# Varying an antibody against a bacterial nucleotidyltransferase domain

The antibody Fv covered a surface running from an acidic helix, across strand residues, to a hydrophobic patch of phenylalanine, proline and leucine, with a lysine nearby. This surface belonged to a bacterial polymerase beta nucleotidyltransferase domain-containing protein.

Target sequence: MSTSTSLTPRELALIRGVLAATPGVSGALLFGSRAKGTAMPGSDVDLALEGELDALQAEAVASALDDLPLPYRFDVKALNALHFPPLLDHIKRLGIRIYPA

Starting antibody: VH: EVQLVESGGGLVQPGGSLRLSCAASGFIFSLNDMNWVRQAPGKGLEWVGEIKYKRRGYTTHYAESVKGRFTISRDDSKNSLYLQMNSLKTEDTAVYYCARSDDGGYDSNPLAVISNPWGQGTTVTVSS VL: DIVMTQTPLSLSVTPGQPASISCKSSQSLLNYYDFNRLNWVLQKPGQSPQRLIYEASYRDSGVPDRFSGSGSGTDFTLKISRVEAEDVGVYYCMQTFKFWTFGQGTKLEIK

The two are predicted to dock like this:
Amino acid sequence: MSTSTSLTPRELALIRGVLAATPGVSGALLFGSRAKGTAMPGSDVDLALEGELDALQAEAVASALDDLPLPYRFDVKALNALHFPPLLDHIKRLGIRIYPA
Amino acid sequence: EVQLVESGGGLVQPGGSLRLSCAASGFIFSLNDMNWVRQAPGKGLEWVGEIKYKRRGYTTHYAESVKGRFTISRDDSKNSLYLQMNSLKTEDTAVYYCARSDDGGYDSNPLAVISNPWGQGTTVTVSS
Amino acid sequence: DIVMTQTPLSLSVTPGQPASISCKSSQSLLNYYDFNRLNWVLQKPGQSPQRLIYEASYRDSGVPDRFSGSGSGTDFTLKISRVEAEDVGVYYCMQTFKFWTFGQGTKLEIK
């Protein structure tokens, strides 16, 4: 278990299950408040997906993750479609790989 | 190329109604939050309101000056944003612009695009 | 409500000279990621507004490097290192932290 994710091993397993079932996803990085260690109990789960996928596919993953029996909203980005330098730098500096495990 | 084209402006009497449209192209409209901004003659820019995209529930928010009178809607199948303006007042006279949210995709839209031009605007004149 | 205050409201500059515009917000514009939710927008005469700077200090595509933004939290500055005739217009700072709010605008003229 990563001490900086604020997610339990069971929660991570559920998330990884969706990612593993998703064609084109080769990895995922946690970012945002949970990567910074500033997450509150209700904080969103922010994921940057690695692999061959576009913006619409990343949105579909977010919807699938939202259907999990978890109390979180998911914000999911396709890393190769992300063109916002401050966020890219944040992910590079602080991103925590959660998939593959 | 991102393009936003506003239309539907015109001359209307106080108390009247008008519906503005904004046609979007060059980006995935259905994944973006959208805003209306106006500029009264010789004045600065004023935010009118926003509408969130589908996964955020199409939730709307309005500036206090227009709340209860204006309604923002969207049709993702037509890449179009709308502003229904009712009970118009002379102070609603302005050029109206539509604009895409530019918050970088981590507060409102996961795929927000950095390049974010505004439209040309459409003029609404409320005069007796 | 977040109040955005620009100074000066009008600026007359000799071509080739620098210009500086200040923008202050009534509350911090730093978000969860410590990004400053502040943009600079230029409206040239007869044109629609165009974004110049996003997130306080990042230039939009195609914006000349003589434009630079700085500041954090509540205090922000736009600088033009050498003003050119094409820079004439009204400059607005704009917070995007909670909805949108614009400053009053700063009219830049060539003298």

All structures and changes in binding described here came from computation, not experiment. Antibody residues are marked HC (heavy chain) or LC (light chain) and numbered sequentially along each chain; unmarked residues belong to the target. Each design added mutations to the current lead, the best sequence up to that point.

## The hydrophobic patch and the acidic helix

The first design combined HC Ile114→Leu with LC Glu55→Asn. Both original residues lay against Phe84, and the isoleucine also met His83. The calculation had no real preference, so the starting antibody remained the current lead. In a shifted pose, the leucine lost steady contact, the asparagine met Pro86, and HC Tyr106 gained hydrogen bonds to the target backbone, perhaps offsetting the losses.

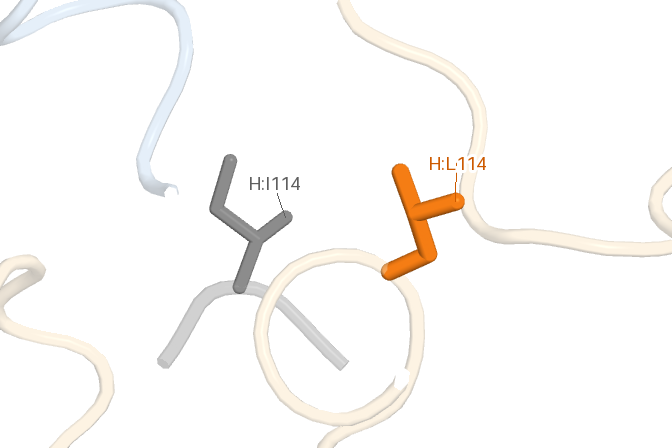
HC Ile114→Leu, with the old side chain gray and the new one orange; target residues, blue in other close-ups, are too distant to appear. Here and below, any dashes link polar atoms that lie close in one sampled model; the text counts only contacts that most of the models share.

HC Arg55→Glu came with HC Pro110→Ala. The proline had no steady partner, but the arginine formed salt bridges with Glu59 and Asp66, rested on Ala62 and hydrogen-bonded to the Phe74 backbone. This design was disfavored. The glutamate kept none of those contacts, the alanine grazed His83, and the pose moved. The acidic helix probably repelled the new negative charge.

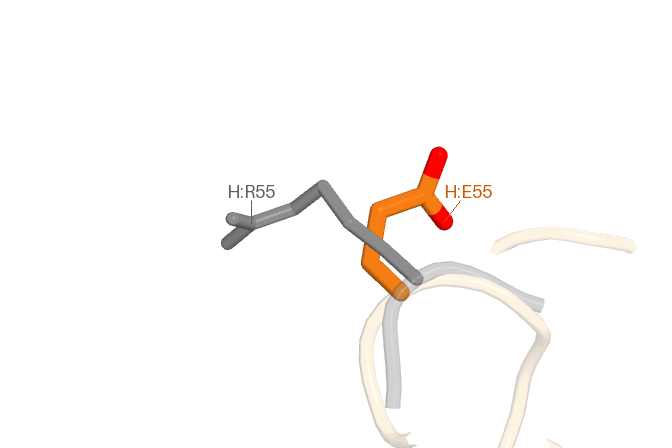
HC Arg55→Glu, with the old binder overlaid on the new pose and no target residue near enough to draw.

LC Phe35→Leu and LC Tyr58→Phe altered two rings, the first touching Phe84, Pro86 and Leu87, the second Pro85 and Pro86. The pair was neither favored nor disfavored. Each replacement retained only Pro86, suggesting that smaller hydrophobic groups could cover this patch adequately.

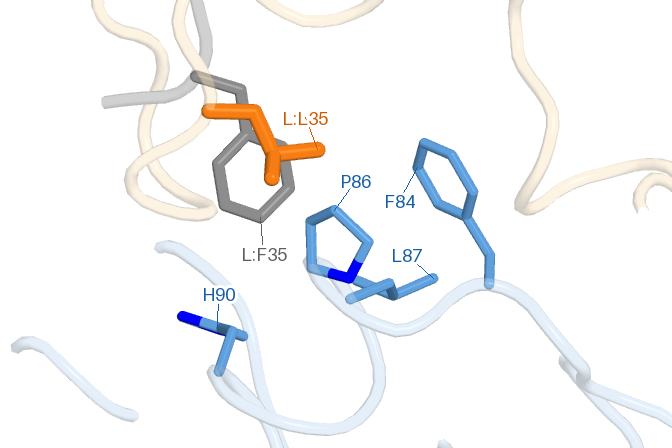
LC Phe35→Leu beside Phe84, Pro86, Leu87 and His90.

Along the acidic helix, HC Leu31→His changed a residue nestled against Ala55, Leu56 and Glu59, while HC Arg55→Thr replaced the partner of Glu59 and Asp66. The calculation strongly disfavored the result and could not place the antibody reliably. Losing the salt bridges was a plausible cause, although the histidine may have contributed.

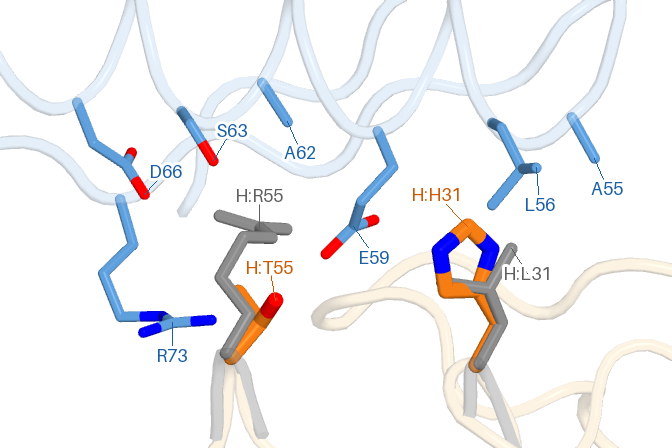
HC Arg55→Thr and HC Leu31→His, overlaid on the earlier pose near Ala55, Leu56, Glu59 and Asp66.

The next design carried HC Leu111→Ile, at a residue that skimmed Lys77, and LC Glu55→Tyr, at one touching Phe84. Predicted binding was essentially unchanged. The isoleucine found no steady partner, the tyrosine lay against Pro86, and HC Ile114 slipped off His83. The lost contacts seemed to be minor or replaceable.

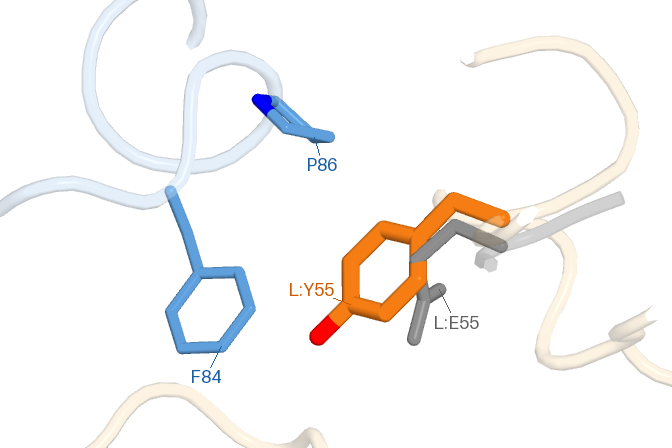
LC Glu55→Tyr beside Phe84 and Pro86.

## Charged contacts and the proline pair

LC Asp34→Leu replaced the salt-bridge partner of Lys36, and LC Tyr58→Ser replaced the ring over Pro85 and Pro86. Together they were heavily disfavored, leaving no dependable pose. Leucine cannot pair with a charge, and serine offers prolines little surface, so either loss could have mattered.

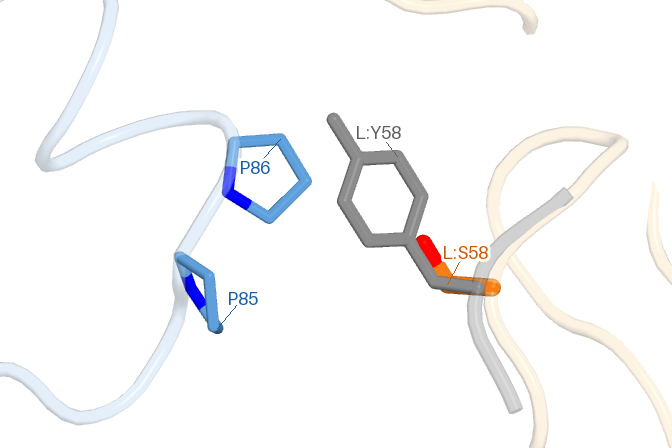
LC Tyr58→Ser beside Pro85 and Pro86.

HC Arg55→Tyr and HC Arg56→Asp changed adjacent arginines, one bridging Glu59 and Asp66, the other just reaching Arg73. The calculation disfavored this design by a wide margin, and its pose was uncertain. Stripping positive charge from a loop facing acidic residues was the likely problem, consistent with both earlier replacements of HC Arg55.

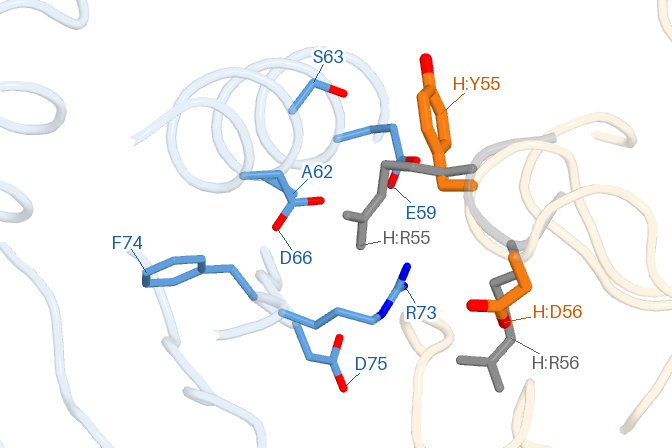
HC Arg55→Tyr and HC Arg56→Asp, overlaid on the earlier pose near Glu59, Asp66, Arg73 and Phe74.

HC Pro110→Gln, at a position without steady contact, accompanied LC Tyr58→Arg, over the proline pair. This design came out about level with the current lead, still the starting antibody. The glutamine stayed free, while the arginine covered both Pro85 and Pro86. Its long chain and flat tip apparently stood in for the ring.

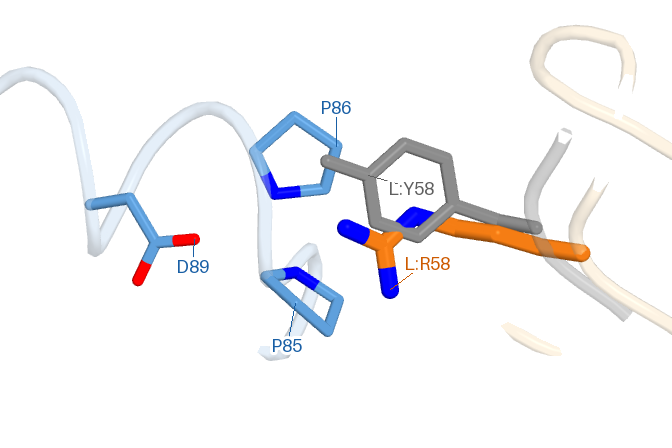
LC Tyr58→Arg beside Pro85, Pro86 and Asp89.

## CDR-H3 and its neighboring loops

HC Ser30→Leu was paired with HC Tyr106→Val. The serine had no lasting contact, and the tyrosine leaned on Leu87. The calculation favored this design, which became the current lead. The leucine only brushed Leu56, the valine lightly met Asp75 and Lys77, and HC Ile114 lost His83. These contacts did not explain the gain, and neither mutation could be credited alone.

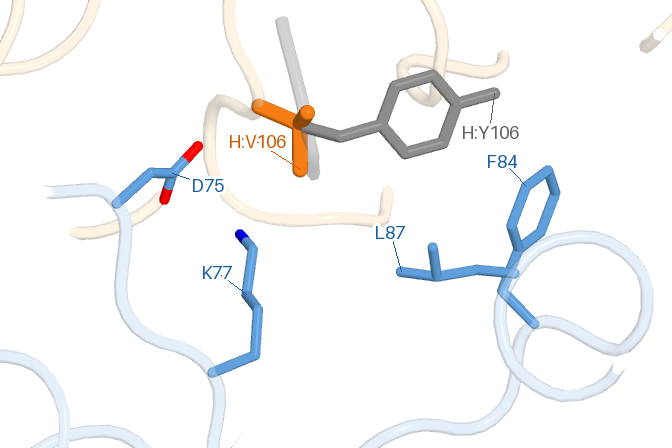
HC Tyr106→Val among Asp75, Lys77, Phe84 and Leu87.

On that background came HC Leu30→Tyr and HC Gly105→Thr. The leucine had been at the edge of Leu56, and the glycine just within reach of Asp75 and Lys77. The combination was disfavored, even though the tyrosine settled against Leu56 and LC Tyr58 gained a hydrogen bond to Asp89. The threonine merely grazed Leu82; its branched side chain may have restricted a loop shape that glycine allowed.

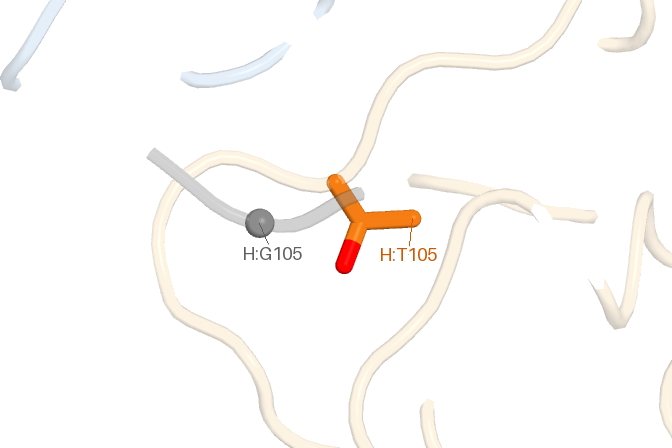
HC Gly105→Thr, with the old binder overlaid on the new pose and no target residue within drawing range.

HC Val113→Ala shortened a residue touching Phe84. Alongside it, LC Tyr32→Val replaced one that lay over Gly32 and Ser33 and hydrogen-bonded through its backbone to Lys36. Strongly favored by the calculation, this design became the current lead. The alanine met His83, and LC Val32 kept the backbone bond. HC Gly105 gained a backbone-to-backbone hydrogen bond with His83, while HC Val106 reached Ala81 and Leu82. Reduced bulk at one or both sites may have let CDR-H3 sit closer.

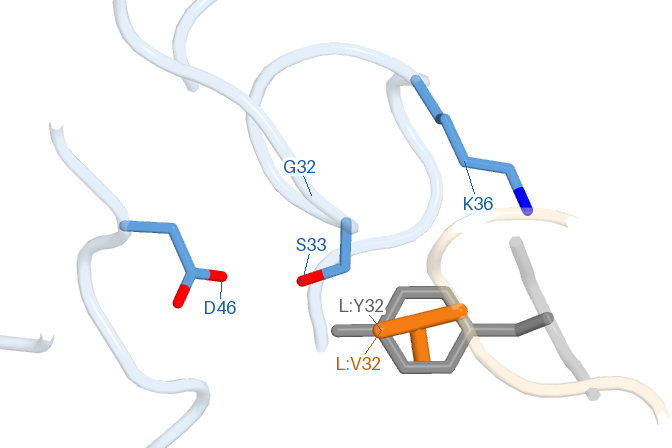
LC Tyr32→Val beside Gly32, Ser33, Lys36 and Asp46.

HC Gly104→Tyr and LC Tyr33→Leu followed. The glycine lay loosely among Lys77, Leu82, Phe84 and Leu87. LC Tyr33 touched Phe31, Gly32 and Leu87, and hydrogen-bonded to Asp46 and, through its backbone, His90. The calculation disfavored the pair. HC Tyr104 pressed against Phe84 and Leu87, but LC Leu33 kept only packing against Gly32 and His90. Lost hydrogen bonds or crowding at the former glycine could have accounted for this.

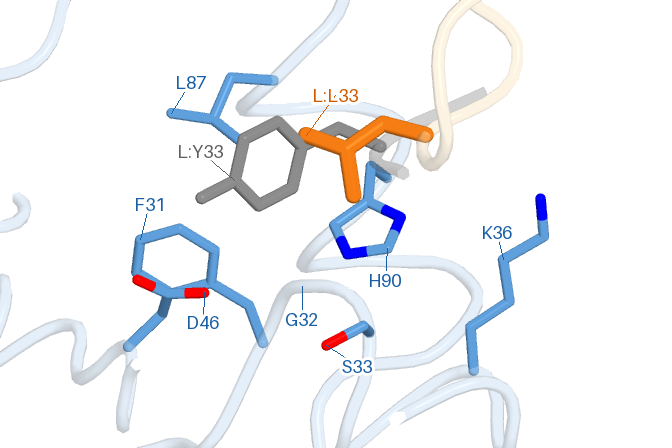
LC Tyr33→Leu near Phe31, Gly32, Asp46, Leu87 and His90.

The same loosely surrounded glycine changed in HC Gly104→Ile, now with LC Tyr58→Ile over Pro85 and Pro86. This design was also disfavored. HC Ile104 scarcely reached Lys77 and Leu82, LC Ile58 kept only Pro86, and LC Tyr33 lost its backbone bond to His90. Both designs hinted that HC position 104 suited glycine, though neither isolated it.

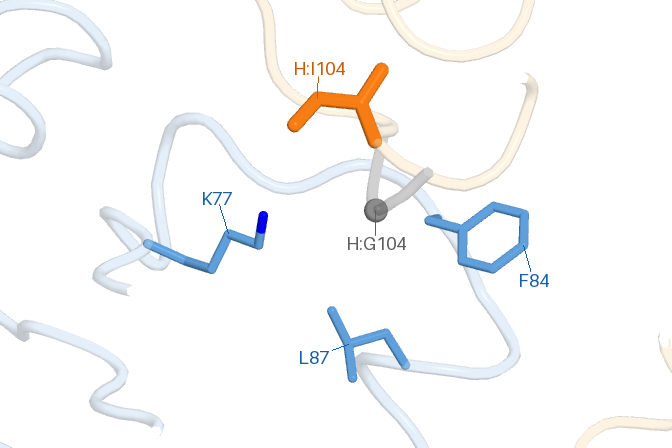
HC Gly104→Ile beside Lys77, Phe84 and Leu87.

## Around His83, Phe84 and Leu56

HC Ala113→Arg and LC Phe35→Trp enlarged the residues facing His83 and the Phe84, Pro86 and Leu87 patch, respectively. The calculation favored the current lead over this variant. Tryptophan preserved the patch contacts, but the arginine had no steady partner and LC Tyr33 lost Leu87. Extra bulk at either site may have disturbed the fit.

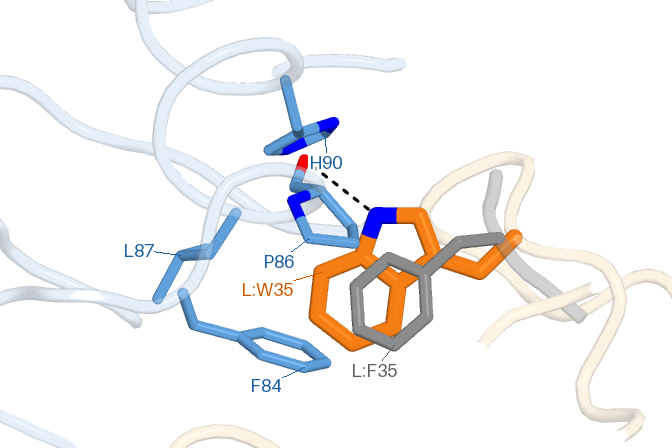
LC Phe35→Trp against Phe84, Pro86, Leu87 and His90.

HC Leu31→Asn changed the contact with Ala55, Leu56 and Glu59, while LC Glu55→Gly removed a side chain touching Phe84 and Pro86. The calculation was largely indifferent, and the current lead stayed. The asparagine made only glancing contacts, the glycine made no steady ones, and LC Phe35 lost Leu87. HC Leu30 settled onto Leu56, possibly compensating.

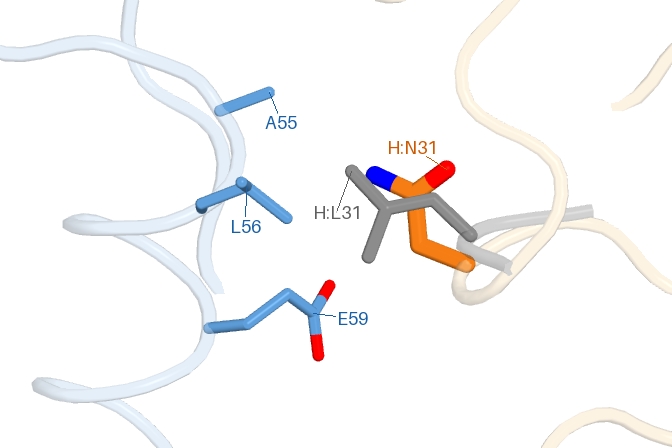
HC Leu31→Asn beside Ala55, Leu56 and Glu59.

HC Asp107→Met altered a residue whose backbone hydrogen-bonded to Ala81 and His83, and LC Phe35→Lys replaced the ring on the hydrophobic patch. The design was sharply disfavored. The lysine gained a salt bridge to Asp89 but kept only Pro86 of the patch. The methionine lacked the former backbone bonds, and HC Gly105 lost its bond to His83. A new charge pair apparently could not repay a loosened CDR-H3 and reduced hydrophobic cover.

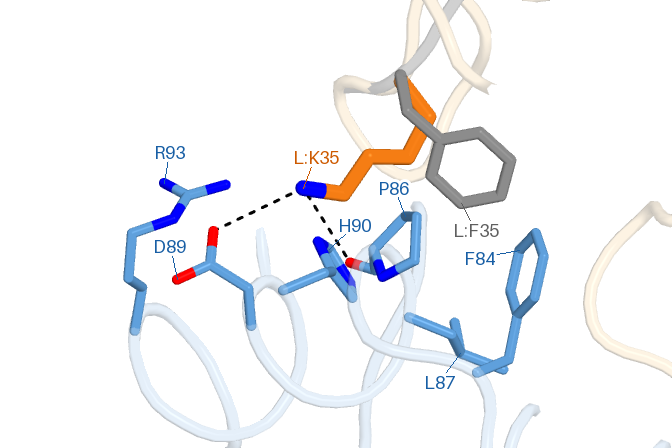
LC Phe35→Lys near Phe84, Pro86, Leu87 and Asp89.

## The whole interface

The best design carried HC Ser30→Leu, HC Tyr106→Val, HC Val113→Ala and LC Tyr32→Val. The calculation strongly favored it over the start and modelled its interface with confidence.

Final antibody: VH: EVQLVESGGGLVQPGGSLRLSCAASGFIFLLNDMNWVRQAPGKGLEWVGEIKYKRRGYTTHYAESVKGRFTISRDDSKNSLYLQMNSLKTEDTAVYYCARSDDGGVDSNPLAAISNPWGQGTTVTVSS VL: DIVMTQTPLSLSVTPGQPASISCKSSQSLLNVYDFNRLNWVLQKPGQSPQRLIYEASYRDSGVPDRFSGSGSGTDFTLKISRVEAEDVGVYYCMQTFKFWTFGQGTKLEIK

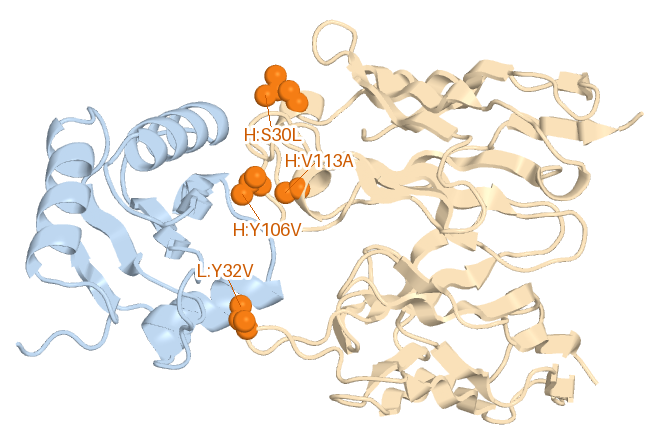
The final complex, with the target pale blue, the antibody pale orange and the mutated side chains as orange spheres.

Because mutations came in pairs, preferences at single positions remained inferences. The predictions favored complementary charges: arginine at HC 55 for Glu59 and Asp66, and aspartate at LC 34 for Lys36. They also favored tyrosine at LC 33, bonded to Asp46, and a moderately sized hydrophobic residue, phenylalanine or leucine, at LC 35. In CDR-H3, they favored glycines at HC 104 and 105, compact side chains at HC 106 and 113, and backbone bonds from HC Gly105 and HC Asp107 to the Ala81–His83 stretch. Valine sufficed at LC 32, where the backbone made the bond.

LC 55 tolerated varied residues, HC 31 accepted asparagine, and LC 58 accepted an aromatic ring or arginine over the prolines. The predictions argued against removing the salt-bridging charges, placing a charge at LC 35, or adding bulk to the small residues of CDR-H3.